Q: What surface does this minibinder cover on its target, a DUF488 domain-containing protein from Lactobacillales?

The target sequence is: MEIAIKRAYADYDPNDGERILVDRLWPRGVKKEDAHVDEWEKDVAPSDDLRKTFHQHPNHFDRFKSAYKQELNQNRDAHEACQRLCRKAADHKISLIYSSKNESENNAVVLREHLLAMRVY

The starting binder, 70 residues long, is: SNKEKRKITKQKIENDEKEVQALKKKAKKTGSKEIKAESKAKRIPLYDDLIDLTYELEDAEDKMAAEAAQ

In silico complex, binder last:
Amino acid sequence: MEIAIKRAYADYDPNDGERILVDRLWPRGVKKEDAHVDEWEKDVAPSDDLRKTFHQHPNHFDRFKSAYKQELNQNRDAHEACQRLCRKAADHKISLIYSSKNESENNAVVLREHLLAMRVY
Amino acid sequence: SNKEKRKITKQKIENDEKEVQALKKKAKKTGSKEIKAESKAKRIPLYDDLIDLTYELEDAEDKMAAEAAQ
């Protein structure tokens, strides 16, 4: 599976593969016609409570990661959306698009790690 | 107060949004690739700030709702 992570404000690259927005909110300042977002998969975004809590405590990434992975497993819509993303990644490259300015500690990083752990044997 | 915080935060959001639109308008008018890249570079920190201000606004509104419910 080839799963990349790319910030919404980074320049479009035709080698990005299928570009899938994984935030709950649309990237501020990016028009839909200019975004090159092929799919907006809101069902894998962190819950509002978790999103707000992590924003308030950005130094608690390990807590965010654990809670977010739990949401992805326990919420039926989120789990099914993860399965859809895994099926896509088995077929072609996907890029998880996110807005956070912290490129190393964000929801897309955690989601990629989660999807790679879900791969079928 | 949370009501005053909401008002101040909304004004800051309006100010940043106006600056974003001014930068977009200037870049569109020139057509230069270099000036469009410079405009984008100047706008990204404003988008980061607008995201933070949106969280501040949500927090103030949530606290006002909690106070009203007592």
């Amino acid at each position: 599976m080839e799963i990349a992570i790319k910030r919404a404000y980074a320049d479009y690259d035709p080698n990005d593969g299928e570009r899938i927005l994984v935030d709950r909110l649309w990237p501020r300042g990016v028009k839909k016609e200019d975004a090159h977002v092929d799919e907006w998969e809101k069902d894998v975004a962190p819950s509002d409570d978790l999103r707000k809590t992590f924003h308030q405590h950005p130094n608690h990434f390990d807590r965010f990661k654990s809670a977010y992975k739990q949401e992805l497993n326990q919420n039926r819509d989120a789990h099914e959306a993860c399965q859809r993303l895994c099926r896509k990644a088995a077929d072609h490259k996907i890029s998880l698009i996110y807005s956070s300015k912290n490129e190393s500690e964000n929801n897309a990083v955690v989601l990629r790690e989660h999807l790679l752990a879900m791969r079928v044997y | 107060s949370n009501k005053e915080k909401r008002k101040i935060t909304k004004q800051k959001i309006e100010n940043d949004e106006k600056e974003v639109q001014a930068l977009k308008k200037k870049a569109k008018k020139t057509g230069s690739k270099e000036i469009k890249a410079e405009s984008k570079a100047k706008r990204i920190p404003l988008y980061d700030d607008l995201i933070d201000l949106t969280y501040e606004l949500e927090d103030a509104e949530d606290k006002m709702a909690a106070e009203a419910a007592q």

A: It covers several loops and neighbouring helical surface, a patch rich in arginine and lysine. The binder's second helix makes most of the contacts. All structures and outcomes here are computed predictions, untested by experiment.

Q: Call the best design so far the template. What does E17L do to it?

A: It is expected to hurt. Glu17, in the binder's first helix, forms a salt bridge with target Arg28. Leucine cannot pair with that charge, and the mutant has no reliable placement on the target.

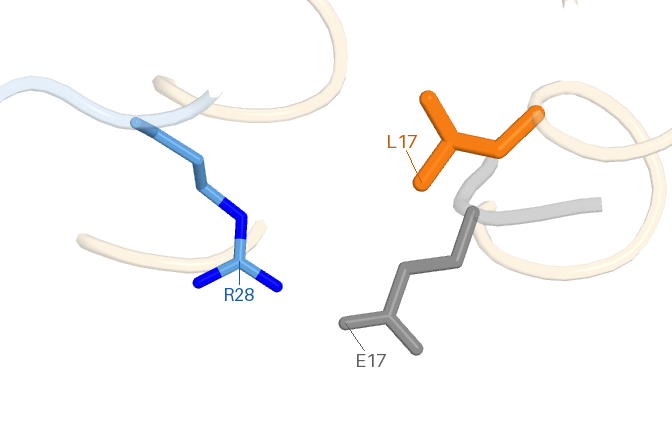
E17L is overlaid on the template's pose beside target Arg28, with the old side chain gray, the new one orange and the target blue. Only one of the repeated predictions is pictured each time, with dashes for its possible hydrogen bonds; the text follows the consensus of the predictions, so the two can differ.

Q: And E17D with D59S?

A: The predicted effect is strongly negative, and the pose is uncertain. Aspartate keeps the charge but may be too short to reach target Arg28. Binder Asp59 only grazes target Gln56, though its share cannot be separated.

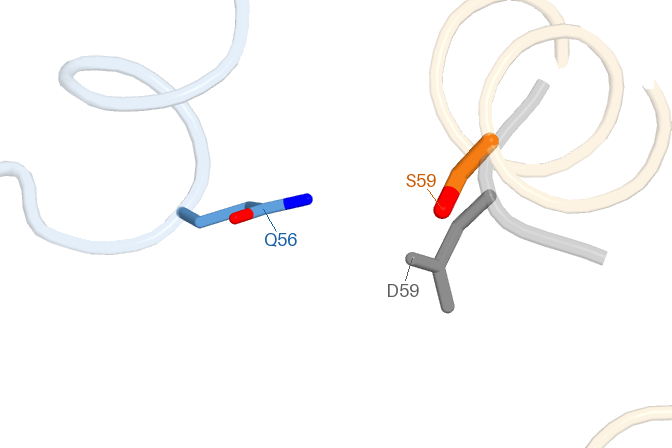
D59S is shown with target Gln56.

Q: What about Y55F with E58G?

A: This mutant comes out far behind in the prediction, with no dependable pose. Binder Tyr55 hydrogen-bonds to target Arg51 and lies against it, Lys52 and His55, while binder Glu58 makes a salt bridge to that arginine. Both polar groups disappear, and glycine may also loosen the helix.

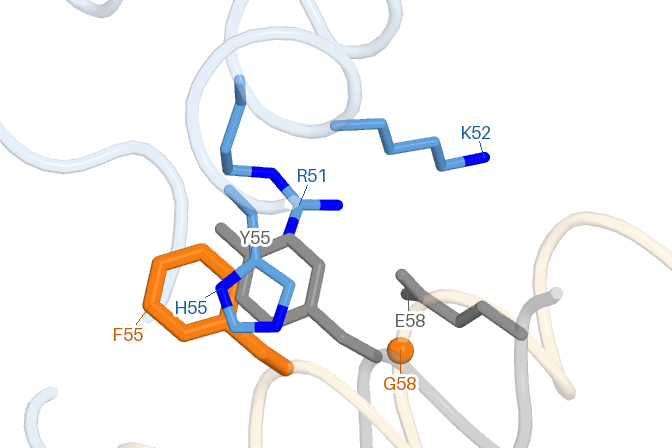
Y55F and E58G appear with target Arg51, Lys52 and His55.

Q: How does L50Y fare?

A: Predicted affinity is lower. Binder Leu50 rests against target Arg28. Tyrosine additionally reaches target Tyr9 and Gly29, and binder Ile51 picks up target Ser100 and Lys101. However, binder Glu17 loses its salt bridge, which may outweigh the added packing.

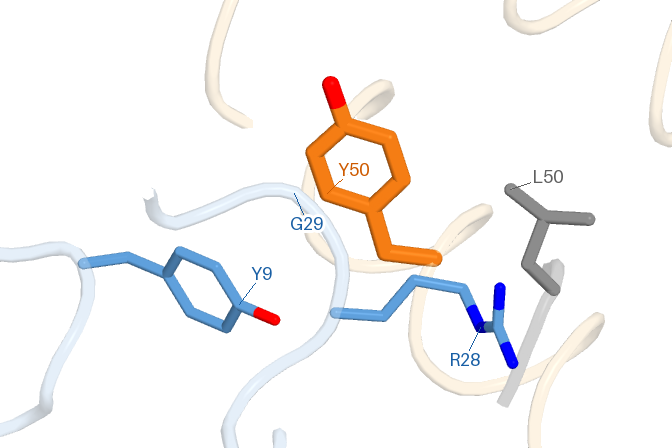
L50Y is shown with target Tyr9, Arg28 and Gly29.

Q: And A37K with L50M?

A: They are expected to hurt badly, leaving the pose unresolved. Binder Ala37 has no lasting target contact, but lysine adds positive charge toward a basic partner, and flexible methionine may support target Arg28 less well than leucine. Either could be responsible.

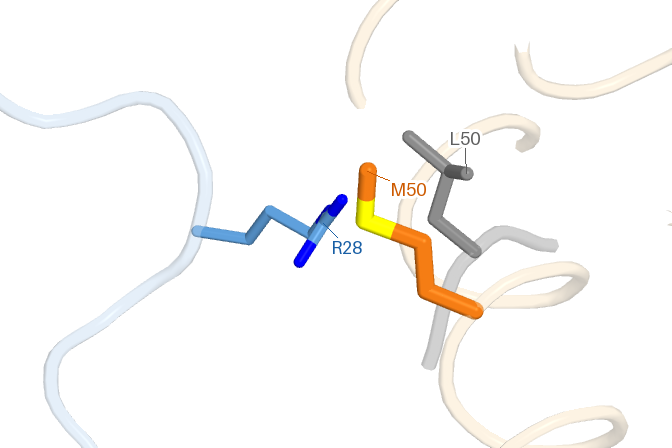
L50M is overlaid on the template's pose beside target Arg28.

Q: What happens with K24L and L50D?

A: They are predicted to weaken binding greatly, and no clear pose emerges. Binder Lys24 only brushes target Gly29 here. Aspartate might seem a match for target Arg28, but leucine probably serves the arginine's hydrocarbon stem. Neither substitution is isolated.

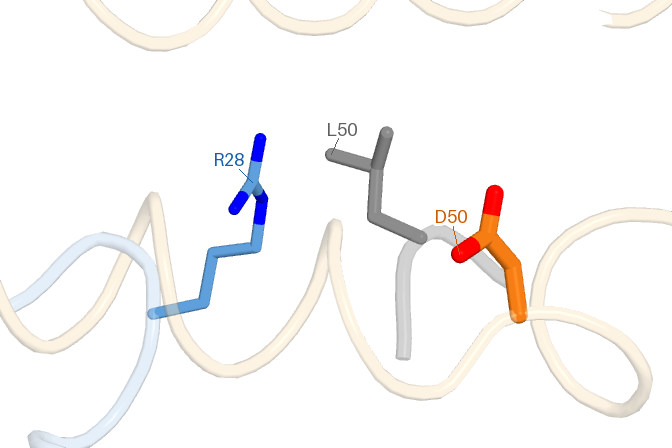
L50D is overlaid on the template's pose near target Arg28.

Q: What about E17Y with E58F?

A: Predicted affinity is much lower, without a trustworthy pose. The binder gives up the acids that pair with target Arg28 and Arg51. Aromatic rings can stack on arginine, but apparently do not compensate here.

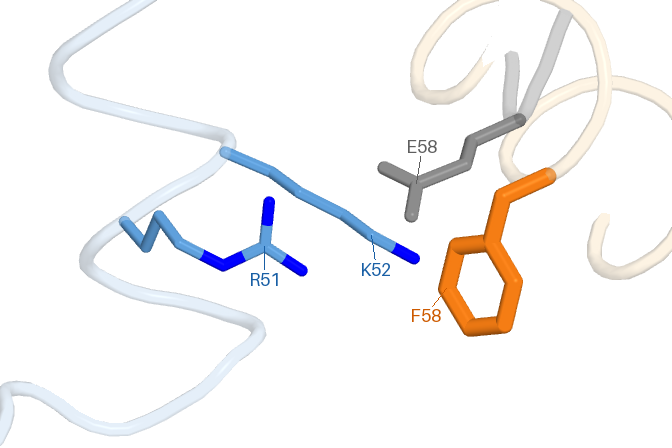
E58F is overlaid on the template's pose with target Arg51 and Lys52.

Q: And D48W?

A: The predicted effect is strongly negative. Binder Asp48 forms a salt bridge with target Arg7 and sits against target Lys101. Tryptophan removes the charge and may crowd this polar spot, and the mutant cannot be placed reliably.

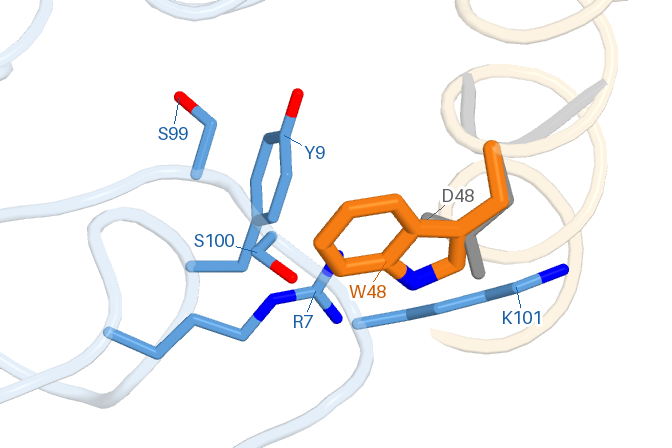
D48W appears among target Arg7, Tyr9, Ser99, Ser100 and Lys101.

Q: What does Y55S do?

A: It is predicted to strengthen binding greatly, and this mutant becomes the template. Serine gives up tyrosine's contacts with target Arg51 and Lys52, but touches and hydrogen-bonds to target His55. In the first helix, binder Val20 now meets target Gly29, and binder Gln21 hydrogen-bonds to that glycine's backbone. The smaller side chain may let the binder settle differently.

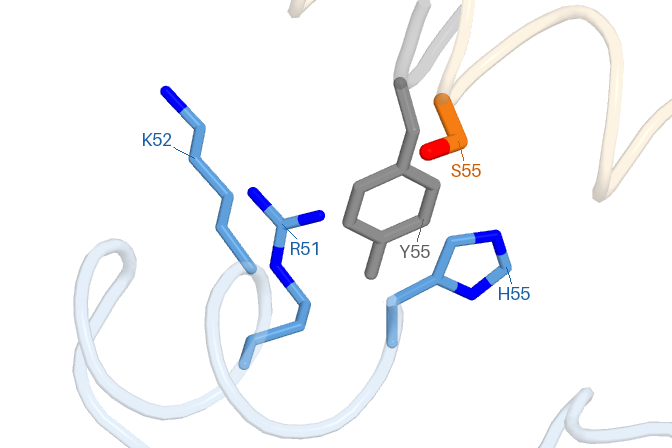
Y55S is shown with target Arg51, Lys52 and His55.

Q: How about I44L with S55Y?

A: The pair is expected to help, and both are carried forward. Tyrosine trades serine's hydrogen bond for renewed packing along target Arg51, Lys52 and His55. Binder Ile44 only skims target Tyr9 in the serine template, and Leu44 just brushes target Arg7 and Tyr9.

With tyrosine restored, I44L is the sole difference from the start, so it accounts for the large predicted gain over that design. Its own faint contacts do not explain why.

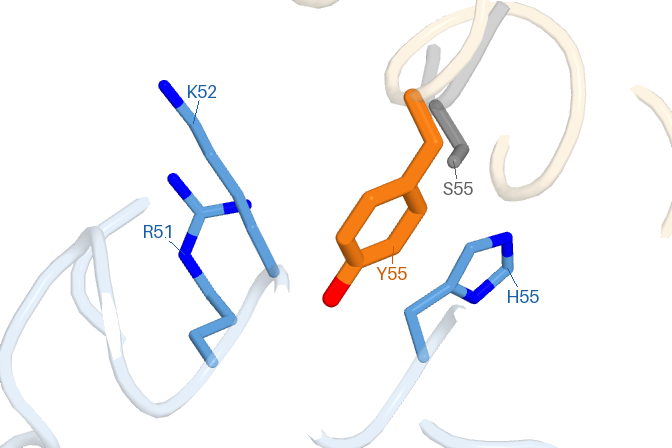
S55Y is shown with target Arg51, Lys52 and His55.

Q: What does K24E do to this template?

A: It is expected to hurt considerably. In this template, binder Lys24 forms a salt bridge with target Asp34. Glutamate, probably repelled, finds no steady partner. Binder Tyr47 gains target Val30, but the first helix loses several holds: Ile13 and Glu17 on target Arg28, and Val20 on target Gly29.

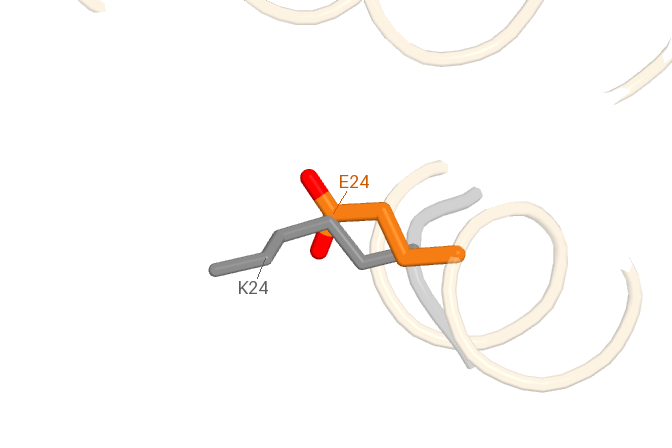
K24E is shown with the template overlaid on the mutant's pose and no target residue close enough to draw.

Q: And L50F with Y55L?

A: This mutant comes out far behind in the prediction, its pose undetermined. Phenylalanine adds bulk beside target Arg28, while leucine replaces the ring spanning target Arg51, Lys52 and His55. Either could spoil the fit, although the serine mutant shows that binder position 55 does not always need a ring.

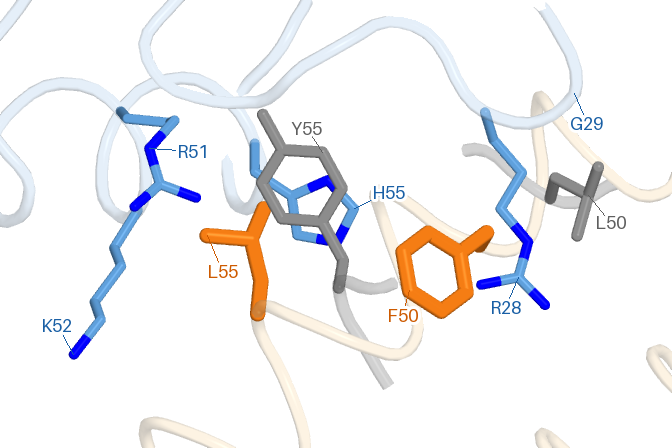
L50F and Y55L appear with target Arg28, Gly29, Arg51, Lys52 and His55.

Q: What about I13W with Q21W?

A: Predicted affinity is lower. Binder Trp13 hardly reaches target Arg28, where isoleucine sits closely. Binder Trp21 keeps contact with target Lys31 but loses the hydrogen bond to target Gly29, and binder Val20 leaves that glycine too. Target Arg28 also loses its salt bridge to binder Glu17, and its hydrogen bond to binder Thr54 becomes simple packing. The large rings seem to disturb the fit around this loop.

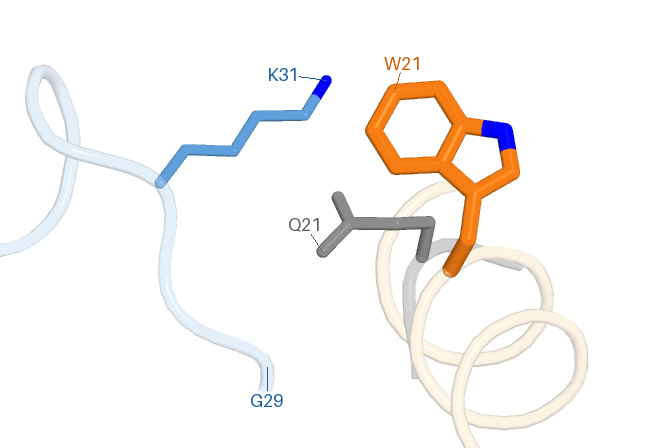
Q21W is shown with target Gly29 and Lys31.

Q: How do I13K and K40G fare?

A: They are predicted to weaken binding sharply, with no credible pose. Lysine puts a like charge beside target Arg28, while glycine removes binder Lys40's salt bridge with target Asp11. Both plausibly contribute.

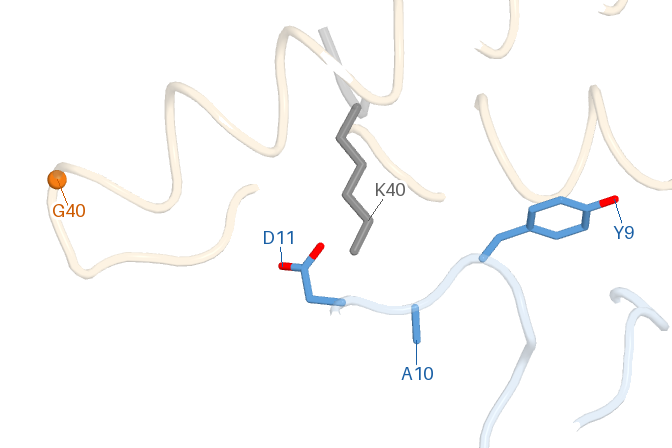
K40G is overlaid on the template's pose with target Tyr9, Ala10 and Asp11.

Q: And K40H with L57D?

A: The predicted effect is strongly negative, and placement is uncertain. Histidine, shorter and mostly neutral, is probably a poorer partner for target Asp11. Binder Leu57 makes only glancing contact with target Arg28, but aspartate there could destabilize the helix.

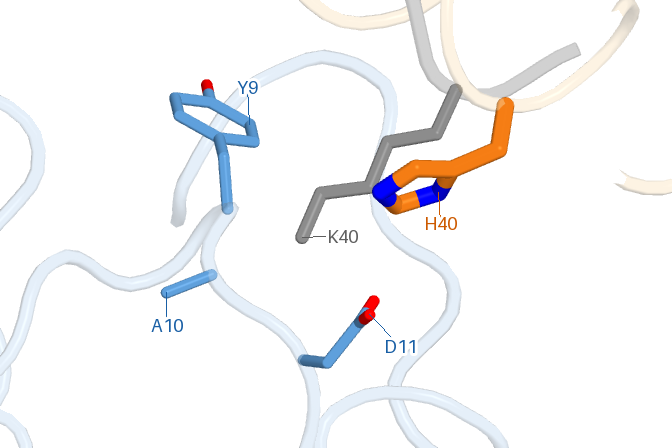
K40H appears with target Tyr9, Ala10 and Asp11.

Q: What does E58M do alone?

A: Predicted affinity is much lower, with no settled pose. Binder Glu58 pairs with target Arg51 and leans on target Lys52. Methionine offers similar length without the charge, suggesting that the salt bridge is what matters.

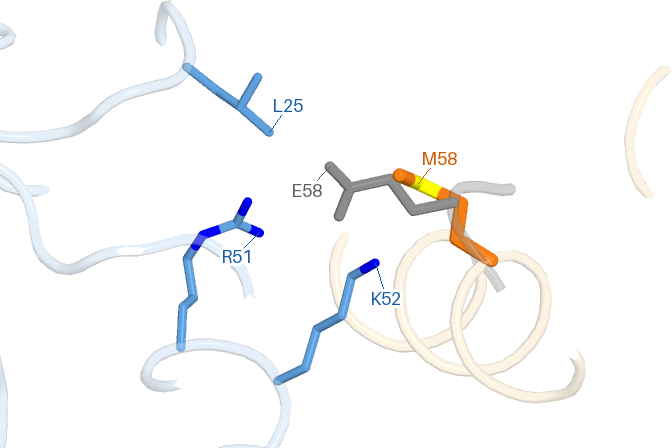
E58M is shown with target Leu25, Arg51 and Lys52.

Q: And Y47K?

A: It is expected to hurt. Binder Tyr47 lies against target Tyr9 and Gly29, whereas lysine keeps only the first contact. A broad ring appears better suited to spanning the two loops.

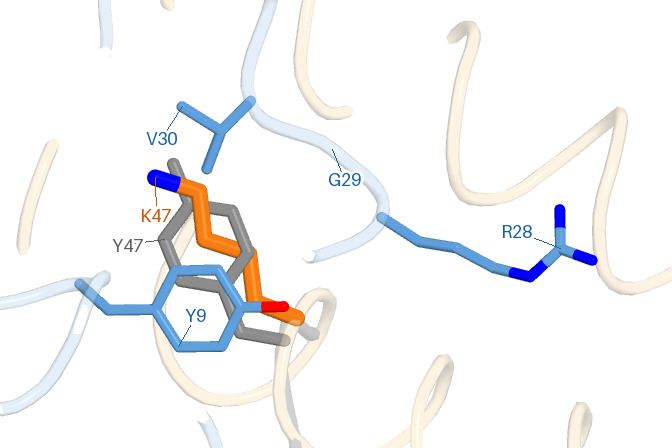
Y47K appears with target Tyr9, Arg28, Gly29 and Val30.

Q: What about Q21E with I51Q?

A: This mutant comes out far behind in the prediction. Binder Glu21 gains a salt bridge to target Lys31 but loses the backbone hydrogen bond to target Gly29. Binder Gln51 keeps isoleucine's contact with target Ser99 and adds a hydrogen bond to its backbone. These contacts do not readily explain the drop, though removing water from polar groups may cost more than the new bonds repay.

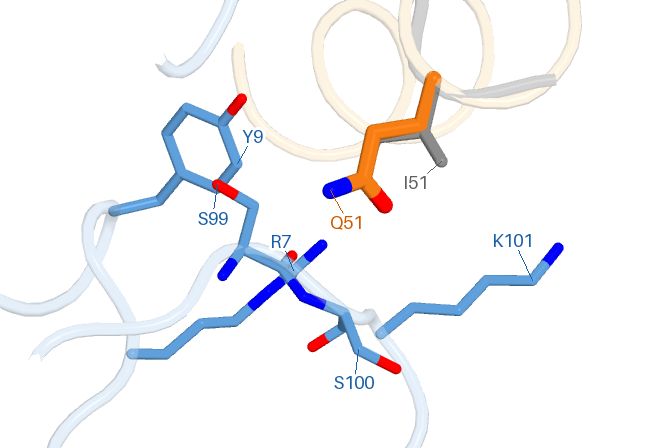
I51Q is shown among target Arg7, Tyr9, Ser99, Ser100 and Lys101.

Q: Which design is best overall?

A: The one differing from the start only by I44L. It comes out far ahead of the start in the prediction, with a confidently modelled interface.

Its sequence is: SNKEKRKITKQKIENDEKEVQALKKKAKKTGSKEIKAESKAKRLPLYDDLIDLTYELEDAEDKMAAEAAQ

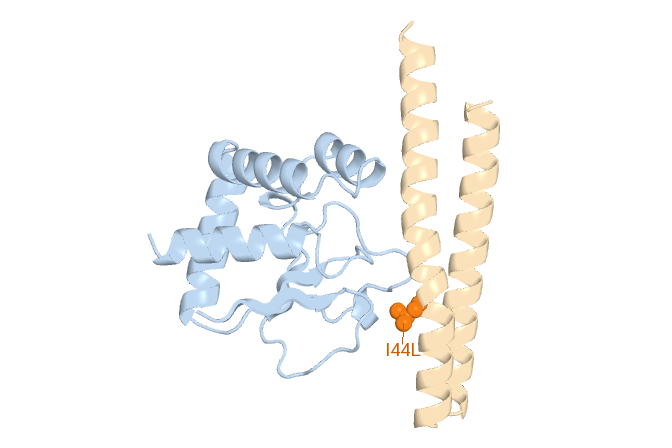
The whole complex shows the target in pale blue and the binder in pale orange, with binder Leu44 as orange spheres.

Q: So what does this target want from a binder?

A: The predictions favor matched charges. Binder Glu17, Asp48, Glu58 and Asp62 meet target Arg28, Arg7, Arg51 and Lys52 respectively, although no mutant probes Asp62. Binder Lys24 and Lys40 answer target Asp34 and Asp11.

Around target Arg28 and Gly29, they favor the binder's modest aliphatic side chains at 13, 20 and 50, hydrogen bonds from Gln21 and Thr54, and a ring at 47. Binder position 55 can take serine or tyrosine depending on context, with tyrosine faring best alongside Leu44.

They disfavor removing or reversing the paired charges, adding bulky rings around target Arg28, and assuming that extra contacts make a better design.